Designing a minibinder against a Niallia antibiotic biosynthesis monooxygenase

The surface this binder covers is a helical stretch in the second half of the target, together with the neighbouring loops and strands. The target is an antibiotic biosynthesis monooxygenase from Niallia, and the binder is a helical protein of 94 residues. All structures and effects described here come from computer models, with no experimental test behind them.

Target sequence: MIIIHAAMTVKEDKQDEFLQEVQQLVEDTKKEAGNITYQLLKNTSETNVYTMVEVWKDMEAVASHNKSEHFVGFTQKARDFLAAPLQVDIYDGKKVQQ

Starting binder: DDGLTKAEANAALKEILERFVAEMEEAEKIEDKKEQKKAYLKVRSKYYDVIDKVFKSPKHKKKALIYMHLVIVQFLLDDAEAAEQAIDQLFANQ

Modelled complex:
């Protein structure tokens, strides 16, 4: 399984627009066959910091997502929303609990 | 199998990322937002296919990292120093 934490620092005056766009992204991404988890978490210590927590079946699922119209469309807009470079951590592992 | 050494794989990846940046910068010049999105989609898909052809071996863990770096570099297109630093960080964690 591929696990991704994508941390986004959002411009403070763009948060409502970001959250609206991200809602559509989350809805569309959950329809992808290779997606296991896709959820936006808010940092409780920093009001404008969000992390997308993602779990994918395999690397082909990640590639399919990154080429999707809904993700490419989101990335087209994301530079207008982000106050800092995207920070991404990627892990390959197995869920310990069956 | 790709048959690439670590140094060859790193050189190929740097070239791929540089070409990706150049093509994305051309796509950003398109004023019509619908056509710009189509161009982004085309460039994104092309370079994922390029990566699949170059990196065929069972180093699939590094493919996921490479794919995500295409996204990261796109966010840095207006900051060449930050984009170069992001590319260098990919190779430093090898």
């Amino acid at each position: 399984m591929i696990i991704i934490h994508a941390a986004m620092t959002v411009k403070e005056d763009k948060q409502d627009e970001f959250l609206q766009e991200v809602q559509q992204l989350v809805e569309d991404t959950k329809k992808e066959a290779g997606n296991i988890t896709y959820q936006l978490l808010k940092n409780t210590s920093e009001t404008n910091v969000y992390t997308m927590v993602e779990v994918w079946k395999d690397m082909e699922a990640v590639a399919s997502h990154n080429k999707s119209e809904h993700f490419v469309g989101f990335t087209q807009k994301a530079r207008d929303f982000l106050a800092a470079p995207l920070q991404v951590d990627i892990y390959d592992g197995k869920k310990v609990q069956q | 199998d790709d048959g690439l050494t670590k140094a060859e794989a790193n050189a190929a990846l740097k070239e791929i990322l540089e070409r990706f940046v150049a093509e994305m910068e051309e796509a950003e010049k398109i004023e019509d937002k619908k056509e710009q999105k189509k161009a982004y989609l085309k460039v994104r898909s092309k370079y994922y296919d390029v990566i699949d052809k170059v990196f065929k071996s069972p180093k699939h863990k590094k493919k996921a990292l490479i794919y995500m770096h295409l996204v990261i570099v796109q966010f840095l297109l207006d900051d060449a120093e930050a984009a170069e630093q992001a590319i260098d960080q990919l190779f430093a964690n090898q």

Each step makes one or more swaps in the working design, meaning the best version so far, and is judged against it. At the outset, the model cannot place the binder on the target with any certainty.

What happens with Q36N, in the binder's second helix? Gln36 has no dependable contacts to list, since the placement is uncertain. The swap scores below the starting design. Asparagine offers the same amide on a shorter arm, but the binding mode remains unresolved, so contacts cannot explain the loss.

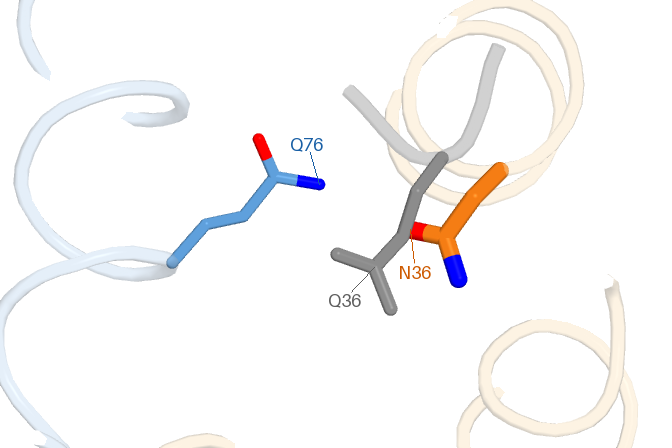
Q36N near the target's Gln76, with the old side chain gray, the new one orange and target residues blue. Here and below, any dashes link polar atoms that lie close in one sampled model; some don't hold up in repeat predictions, and the text doesn't count them.

How does V71F fare in the third helix? The binder's Val71 likewise has no established partner. The swap is predicted to be damaging. The larger, aromatic side chain leaves the placement just as uncertain, and the starting sequence stays.

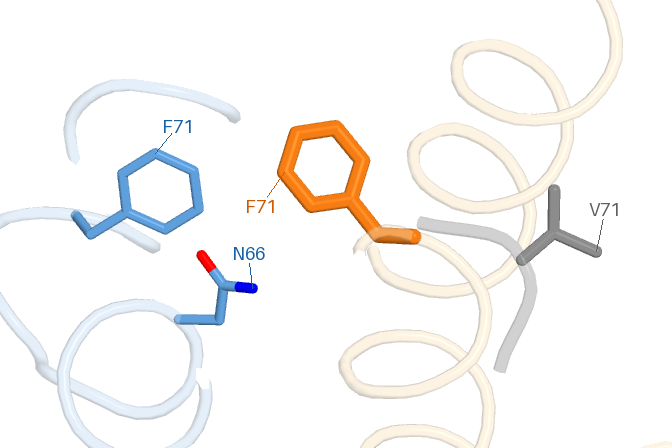
V71F with the target's Asn66 and Phe71, the old binder superimposed on the new pose.

What about L77F, further along that helix? Nothing reliable can be said about what the binder's Leu77 touches. Predicted affinity rises sharply, and this becomes the working design. The complex now has a well-defined arrangement, with Phe77 nestled among the target's Phe71, Phe74, Thr75, Ala78, Leu82 and Leu86. A broad, rigid ring probably fills this mostly hydrophobic pocket better than leucine does, anchoring the rest of the binder.

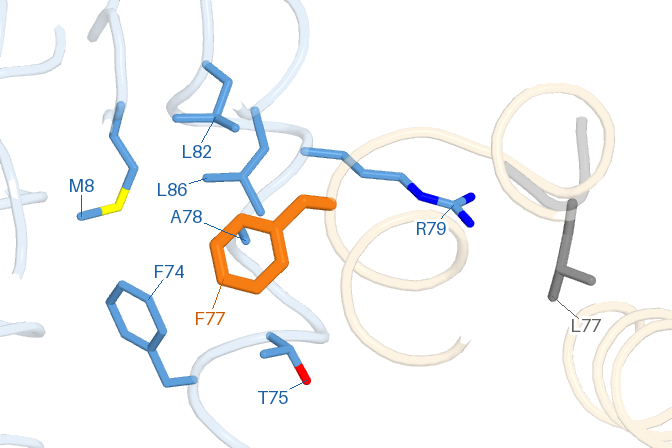
L77F among the target's Phe74, Thr75, Ala78, Leu82 and Leu86, the old binder superimposed on the new pose.

Does K33N make a difference? The binder's Lys33, in the second helix, hydrogen bonds through its backbone to the target's Gln76. The swap is predicted to be tolerated, though without a gain it is not kept. Asn33 makes the same bond, as one might expect of a contact that uses the main chain.

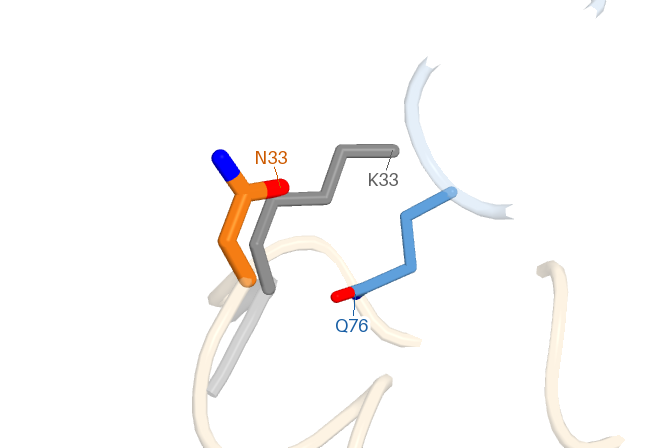
K33N beside the target's Gln76.

What comes of R44W+Y48V, both in the second helix? The binder's Arg44 hydrogen bonds to the backbone of the target's Asn66 and rests against Val72. Its Tyr48 lies across the target's Ala63, Asn66 and Lys67, also hydrogen bonding to Asn66. The pair is a predicted loss. Trp44 takes over the patch that Tyr48 covered, while Val48 has no lasting contact. Both hydrogen bonds to Asn66 disappear, which may be the cost, though neither swap can be blamed alone.

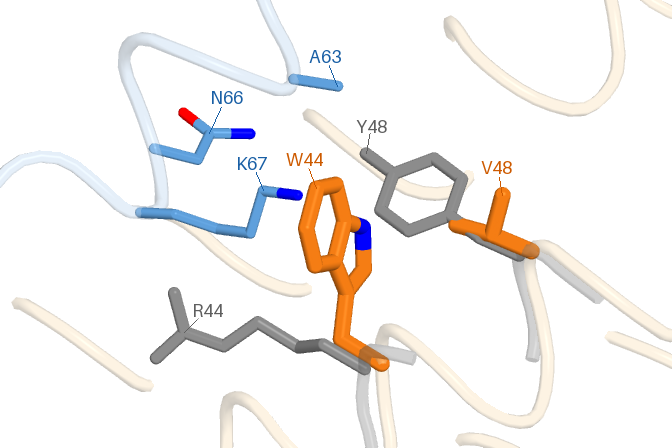
R44W+Y48V with the target's Ala63, Asn66 and Lys67, the old binder superimposed on the new pose.

How does the binder respond to K37Q+L65V? Its Lys37, in the second helix, lies against the target's Glu69, Gly73 and Gln76, and its Leu65, in the third, meets Met59 and Glu60. Predicted affinity falls. Gln37 touches the target's Val72 and hydrogen bonds to Gln76, but the bonds to Gln76 from binder residues 33 and 36 vanish. Val65 reaches only Met59. Removing a positive charge near Glu69 and shortening the leucine could each contribute.

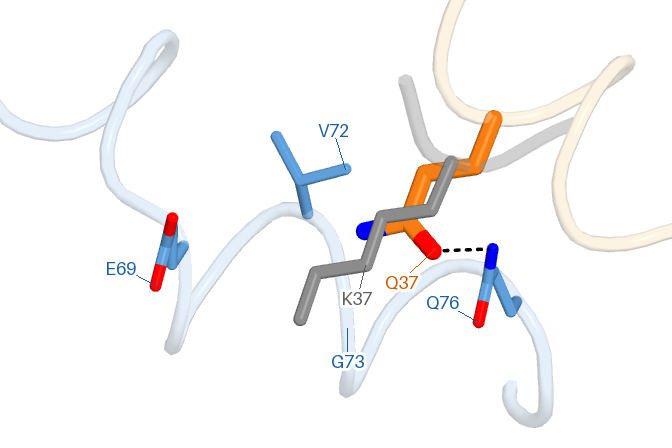
K37Q with the target's Glu69, Val72, Gly73 and Gln76.

Where does L41K+Y48L lead? The binder's Leu41 sits against the target's Glu69 and Val72, while Tyr48 covers Ala63, Asn66 and Lys67. This version scores below the working design. Lys41 forms a salt bridge with the target's Glu69 but gives up Val72, and Leu48 keeps Ala63 and Lys67 but loses Asn66. The new charge pair apparently cannot repay the lost packing and hydrogen bonds.

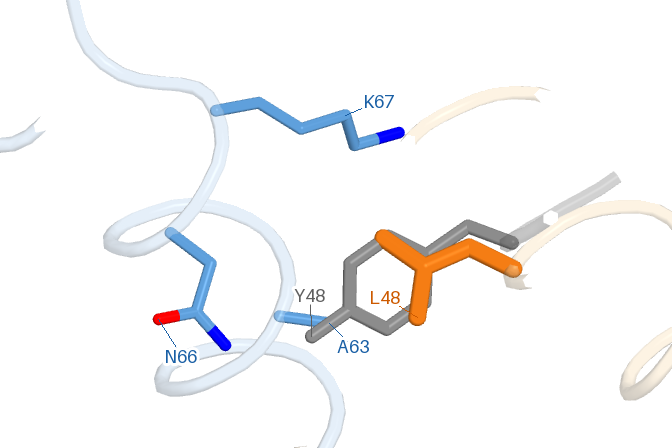
Y48L with the target's Ala63, Asn66 and Lys67.

Does D79T matter, in the loop after the third helix? The binder's Asp79 only grazes the target's Arg79. Predicted affinity is essentially unchanged, and the swap is set aside. Thr79 is just as peripheral, suggesting that the opposite charges were contributing little.

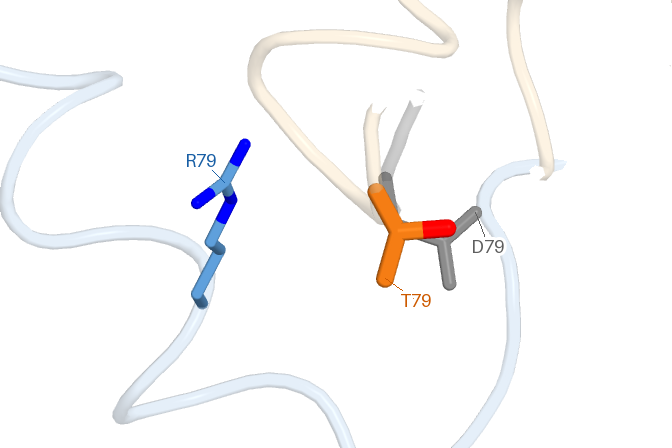
D79T near the target's Arg79.

What is the effect of R44Y+D78T? The binder's Arg44 contacts the target's Asn66 backbone and Val72. Its Asp78, at the end of the third helix, touches the target's Pro85 and hydrogen bonds through its backbone to Arg79. The combination is predicted to be advantageous, and both swaps join the working design. Tyr44 spreads over the target's Asn66, Lys67 and Val72, and Thr78 keeps the backbone bond. Elsewhere, the binder's Leu70 reaches the target's Val88, and its Gln74 bonds to the backbone of Leu86. A better seat against the strand may help, but the credit cannot be divided between the swaps.

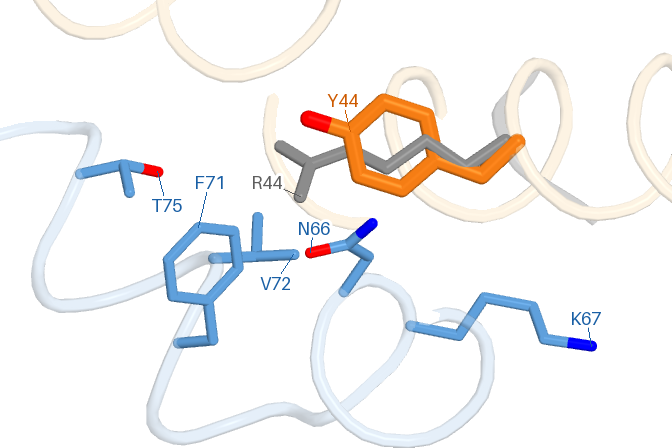
R44Y with the target's Asn66, Lys67, Phe71, Val72 and Thr75.

What does the charge reversal K53E do? The binder's Lys53, in the second helix, has no regular partner on the target. The swap is predicted to be neutral and is not adopted. Glu53 also stays clear of the interface, which probably explains the indifference.

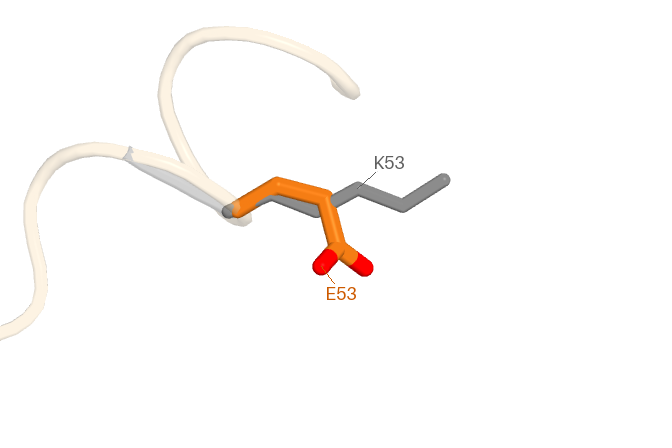
K53E, with no target residue close enough to draw.

How does K33R compare? The binder's Lys33 still offers its backbone hydrogen bond to the target's Gln76. The variant scores level with the working design, so lysine stays. Arg33 keeps that bond, adds another to the Gln76 backbone and forms a salt bridge with the target's Asp80. Exposed polar contacts compete with water, which may be why these bring no net benefit.

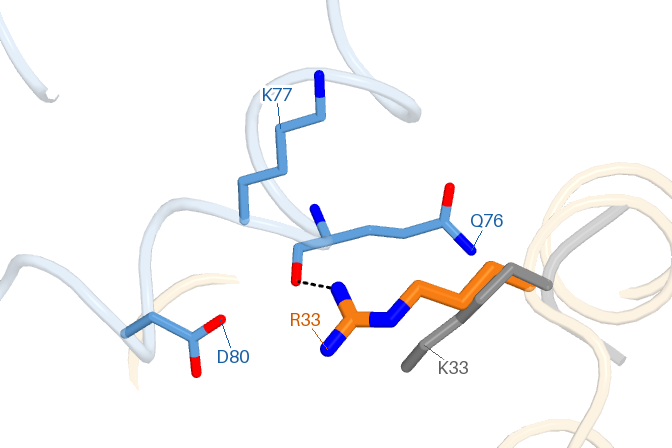
K33R with the target's Gln76, Lys77 and Asp80.

Does S45Q change anything? The binder's Ser45, in the second helix, just brushes the target's Lys67. The swap is predicted to be tolerated, with no gain to carry forward. Gln45 is long enough to hydrogen bond to Lys67, but holding two flexible side chains still may cost about as much as the bond returns.

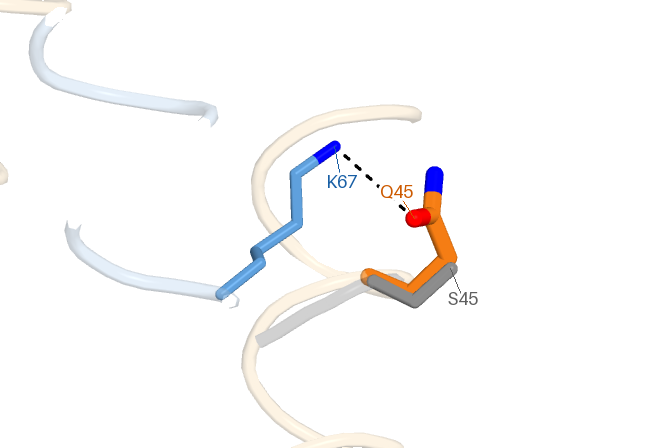
S45Q beside the target's Lys67.

What follows from Y48R+L76A? The binder's Tyr48 lies on the target's Ala63 and Lys67 and hydrogen bonds to Asn66. Its Leu76, in the third helix, touches the target's Thr75 and makes a backbone bond to Arg79. The result is a large predicted loss. Neither new residue holds on to the target, and the binder's Leu65 also slips off Glu60. Arginine may be unwelcome near the target's positive Lys67, and alanine offers little surface, but their effects cannot be separated.

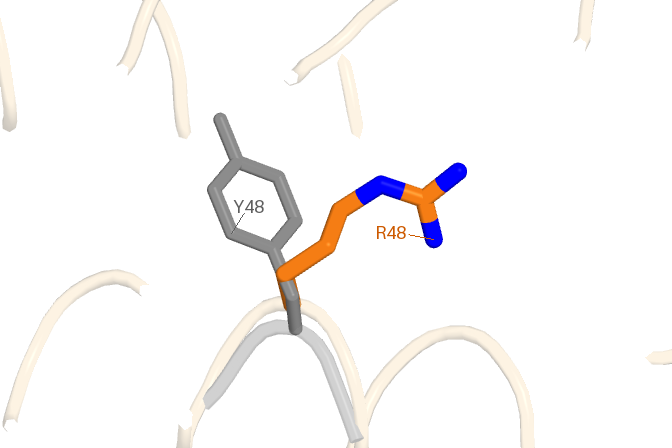
Y48R, with the old binder superimposed on the new pose and no target residue close enough to draw.

What about L76P by itself? The binder's Leu76 has its side chain against the target's Thr75 and its backbone bonded to Arg79. Predicted affinity holds steady, and leucine is retained. Pro76 loses Thr75 but preserves the backbone bond, while nearby contacts reshuffle. Proline often disrupts helices, but this position is near the helix end, where a distortion may matter less.

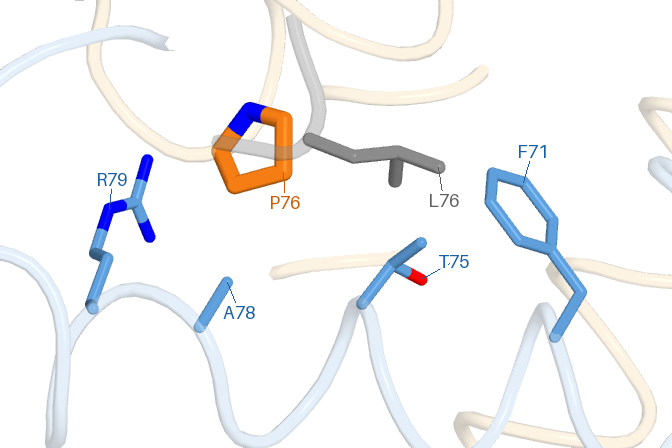
L76P with the target's Phe71, Thr75, Ala78 and Arg79.

How does E28R+L76F turn out? The binder's Glu28, in the first helix, forms a salt bridge with the target's Arg79, and Leu76 contacts Thr75 and Arg79. The pair scores about the same as the working design and is left behind. Phe76 reproduces the leucine's contacts, while Arg28 puts a like charge beside the target's Arg79. The salt bridge looks dispensable, unless one swap is masking the other.

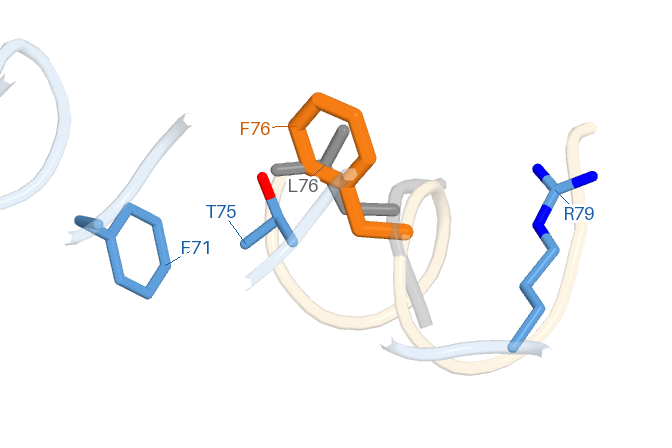
L76F with the target's Phe71, Thr75 and Arg79.

What happens when L65I trades one isomer for another? The binder's Leu65 rests against the target's Met59 and Glu60. Predicted affinity falls steeply. Ile65 keeps Met59 but loses Glu60, as valine did, and the binder's Ile66 shifts from the target's Met59 to Ile90. Isoleucine and valine both branch next to the backbone, a shape that seems to fit here less well than leucine's.

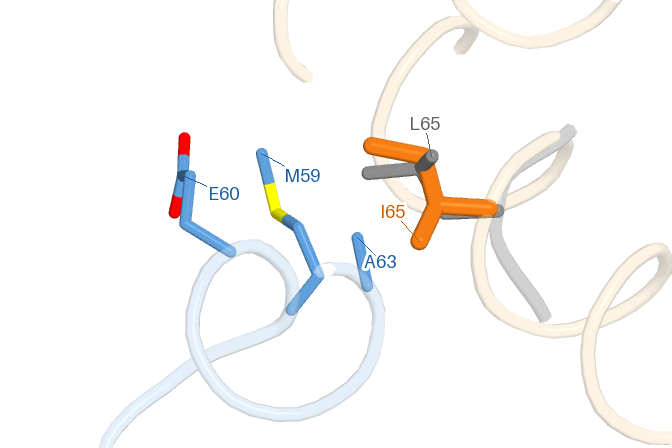
L65I with the target's Met59, Glu60 and Ala63.

And what of Y44I? The binder's Tyr44 lies over the target's Asn66, Lys67 and Val72. The swap brings a predicted gain and enters the working design. Ile44 only skims those residues, but the binder's Leu41 regains the target's Glu69, and its His69 regains Ile4. Its own contacts do not explain the gain; perhaps a smaller side chain lets its neighbours settle closer.

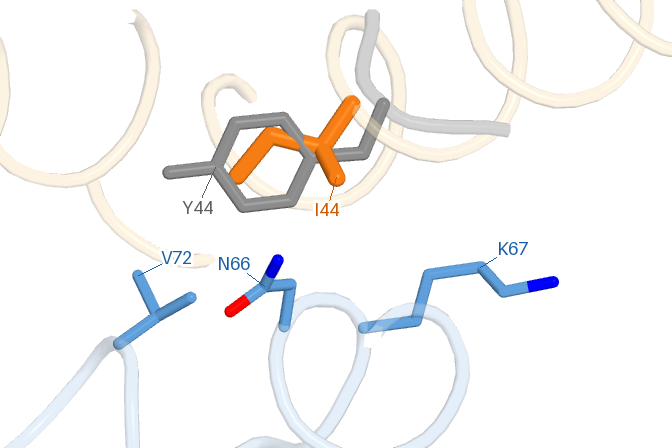
Y44I with the target's Asn66, Lys67 and Val72.

Does I66V shift the balance? The binder's Ile66, in the third helix, touches the target's Met59. The swap is predicted to be tolerated but is not taken up. Val66 still meets Met59, and the binder's Lys62 comes against the target's Asp92. The extra carbon of isoleucine seems to add little.

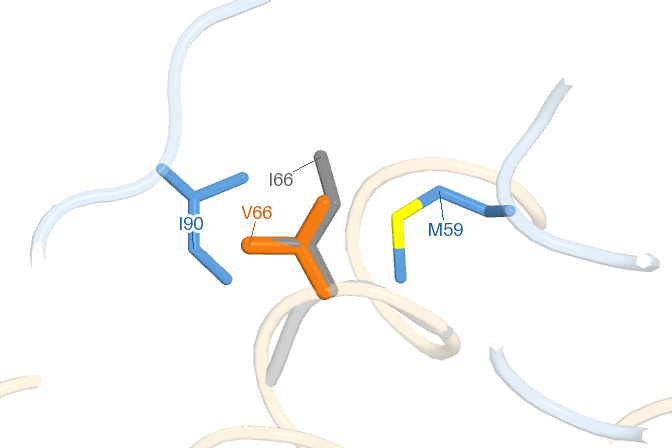
I66V with the target's Met59 and Ile90.

What does E28D do? The binder's Glu28 is paired with the target's Arg79. Predicted affinity stays about where it was, and glutamate remains. Asp28 still makes the salt bridge, so either length of acidic side chain appears to serve.

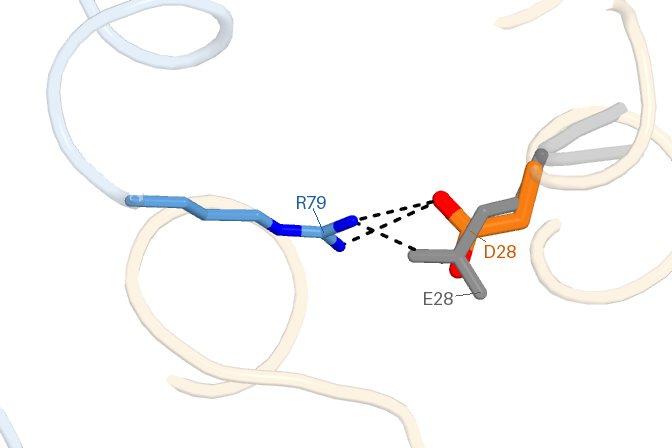
E28D beside the target's Arg79.

The best design overall is the one reached with Y44I. It differs from the start by R44I+D78T+L77F, scores far above it and has a confidently modelled interface.

Final binder: DDGLTKAEANAALKEILERFVAEMEEAEKIEDKKEQKKAYLKVISKYYDVIDKVFKSPKHKKKALIYMHLVIVQFLFTDAEAAEQAIDQLFANQ

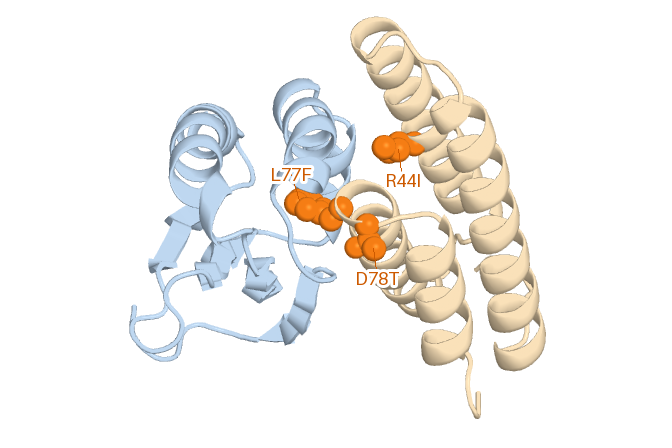
The final complex, with the target pale blue, the binder pale orange and the side chains that differ from the start as orange spheres.

What does this target want from a binder? Above all, the predictions favor phenylalanine at binder position 77, in the pocket lined by the target's Phe71, Phe74, Thr75, Ala78, Leu82 and Leu86. They also favor leucine at 65, against the target's Met59 and Glu60. Between these, the binder's Leu70 and Val73 cover the target's hydrophobic strand, Gln74 bonds to its backbone, and His69 meets Ile4, Val62 and Asn66, though none of these binder positions was varied. The backbone around binder positions 75 to 78 holds the target's Arg79.

On the binder's second helix, the predictions favor isoleucine over tyrosine at 44, and keeping Tyr48, whose ring and hydroxyl suit the target's Ala63, Asn66 and Lys67. Every variant lacking Tyr48 scores lower, although each carries a second swap. The same caution applies to keeping Lys37 near the target's Glu69 and Leu41 against its Val72, and to the value of Thr78.

The main things to avoid are isoleucine, and probably valine, at binder position 65, and giving up Tyr48. Extra polar contacts from positions 33 and 45 bring no predicted gain. In these models, the fit of a few well-placed side chains counts for more than added bonds around the rim.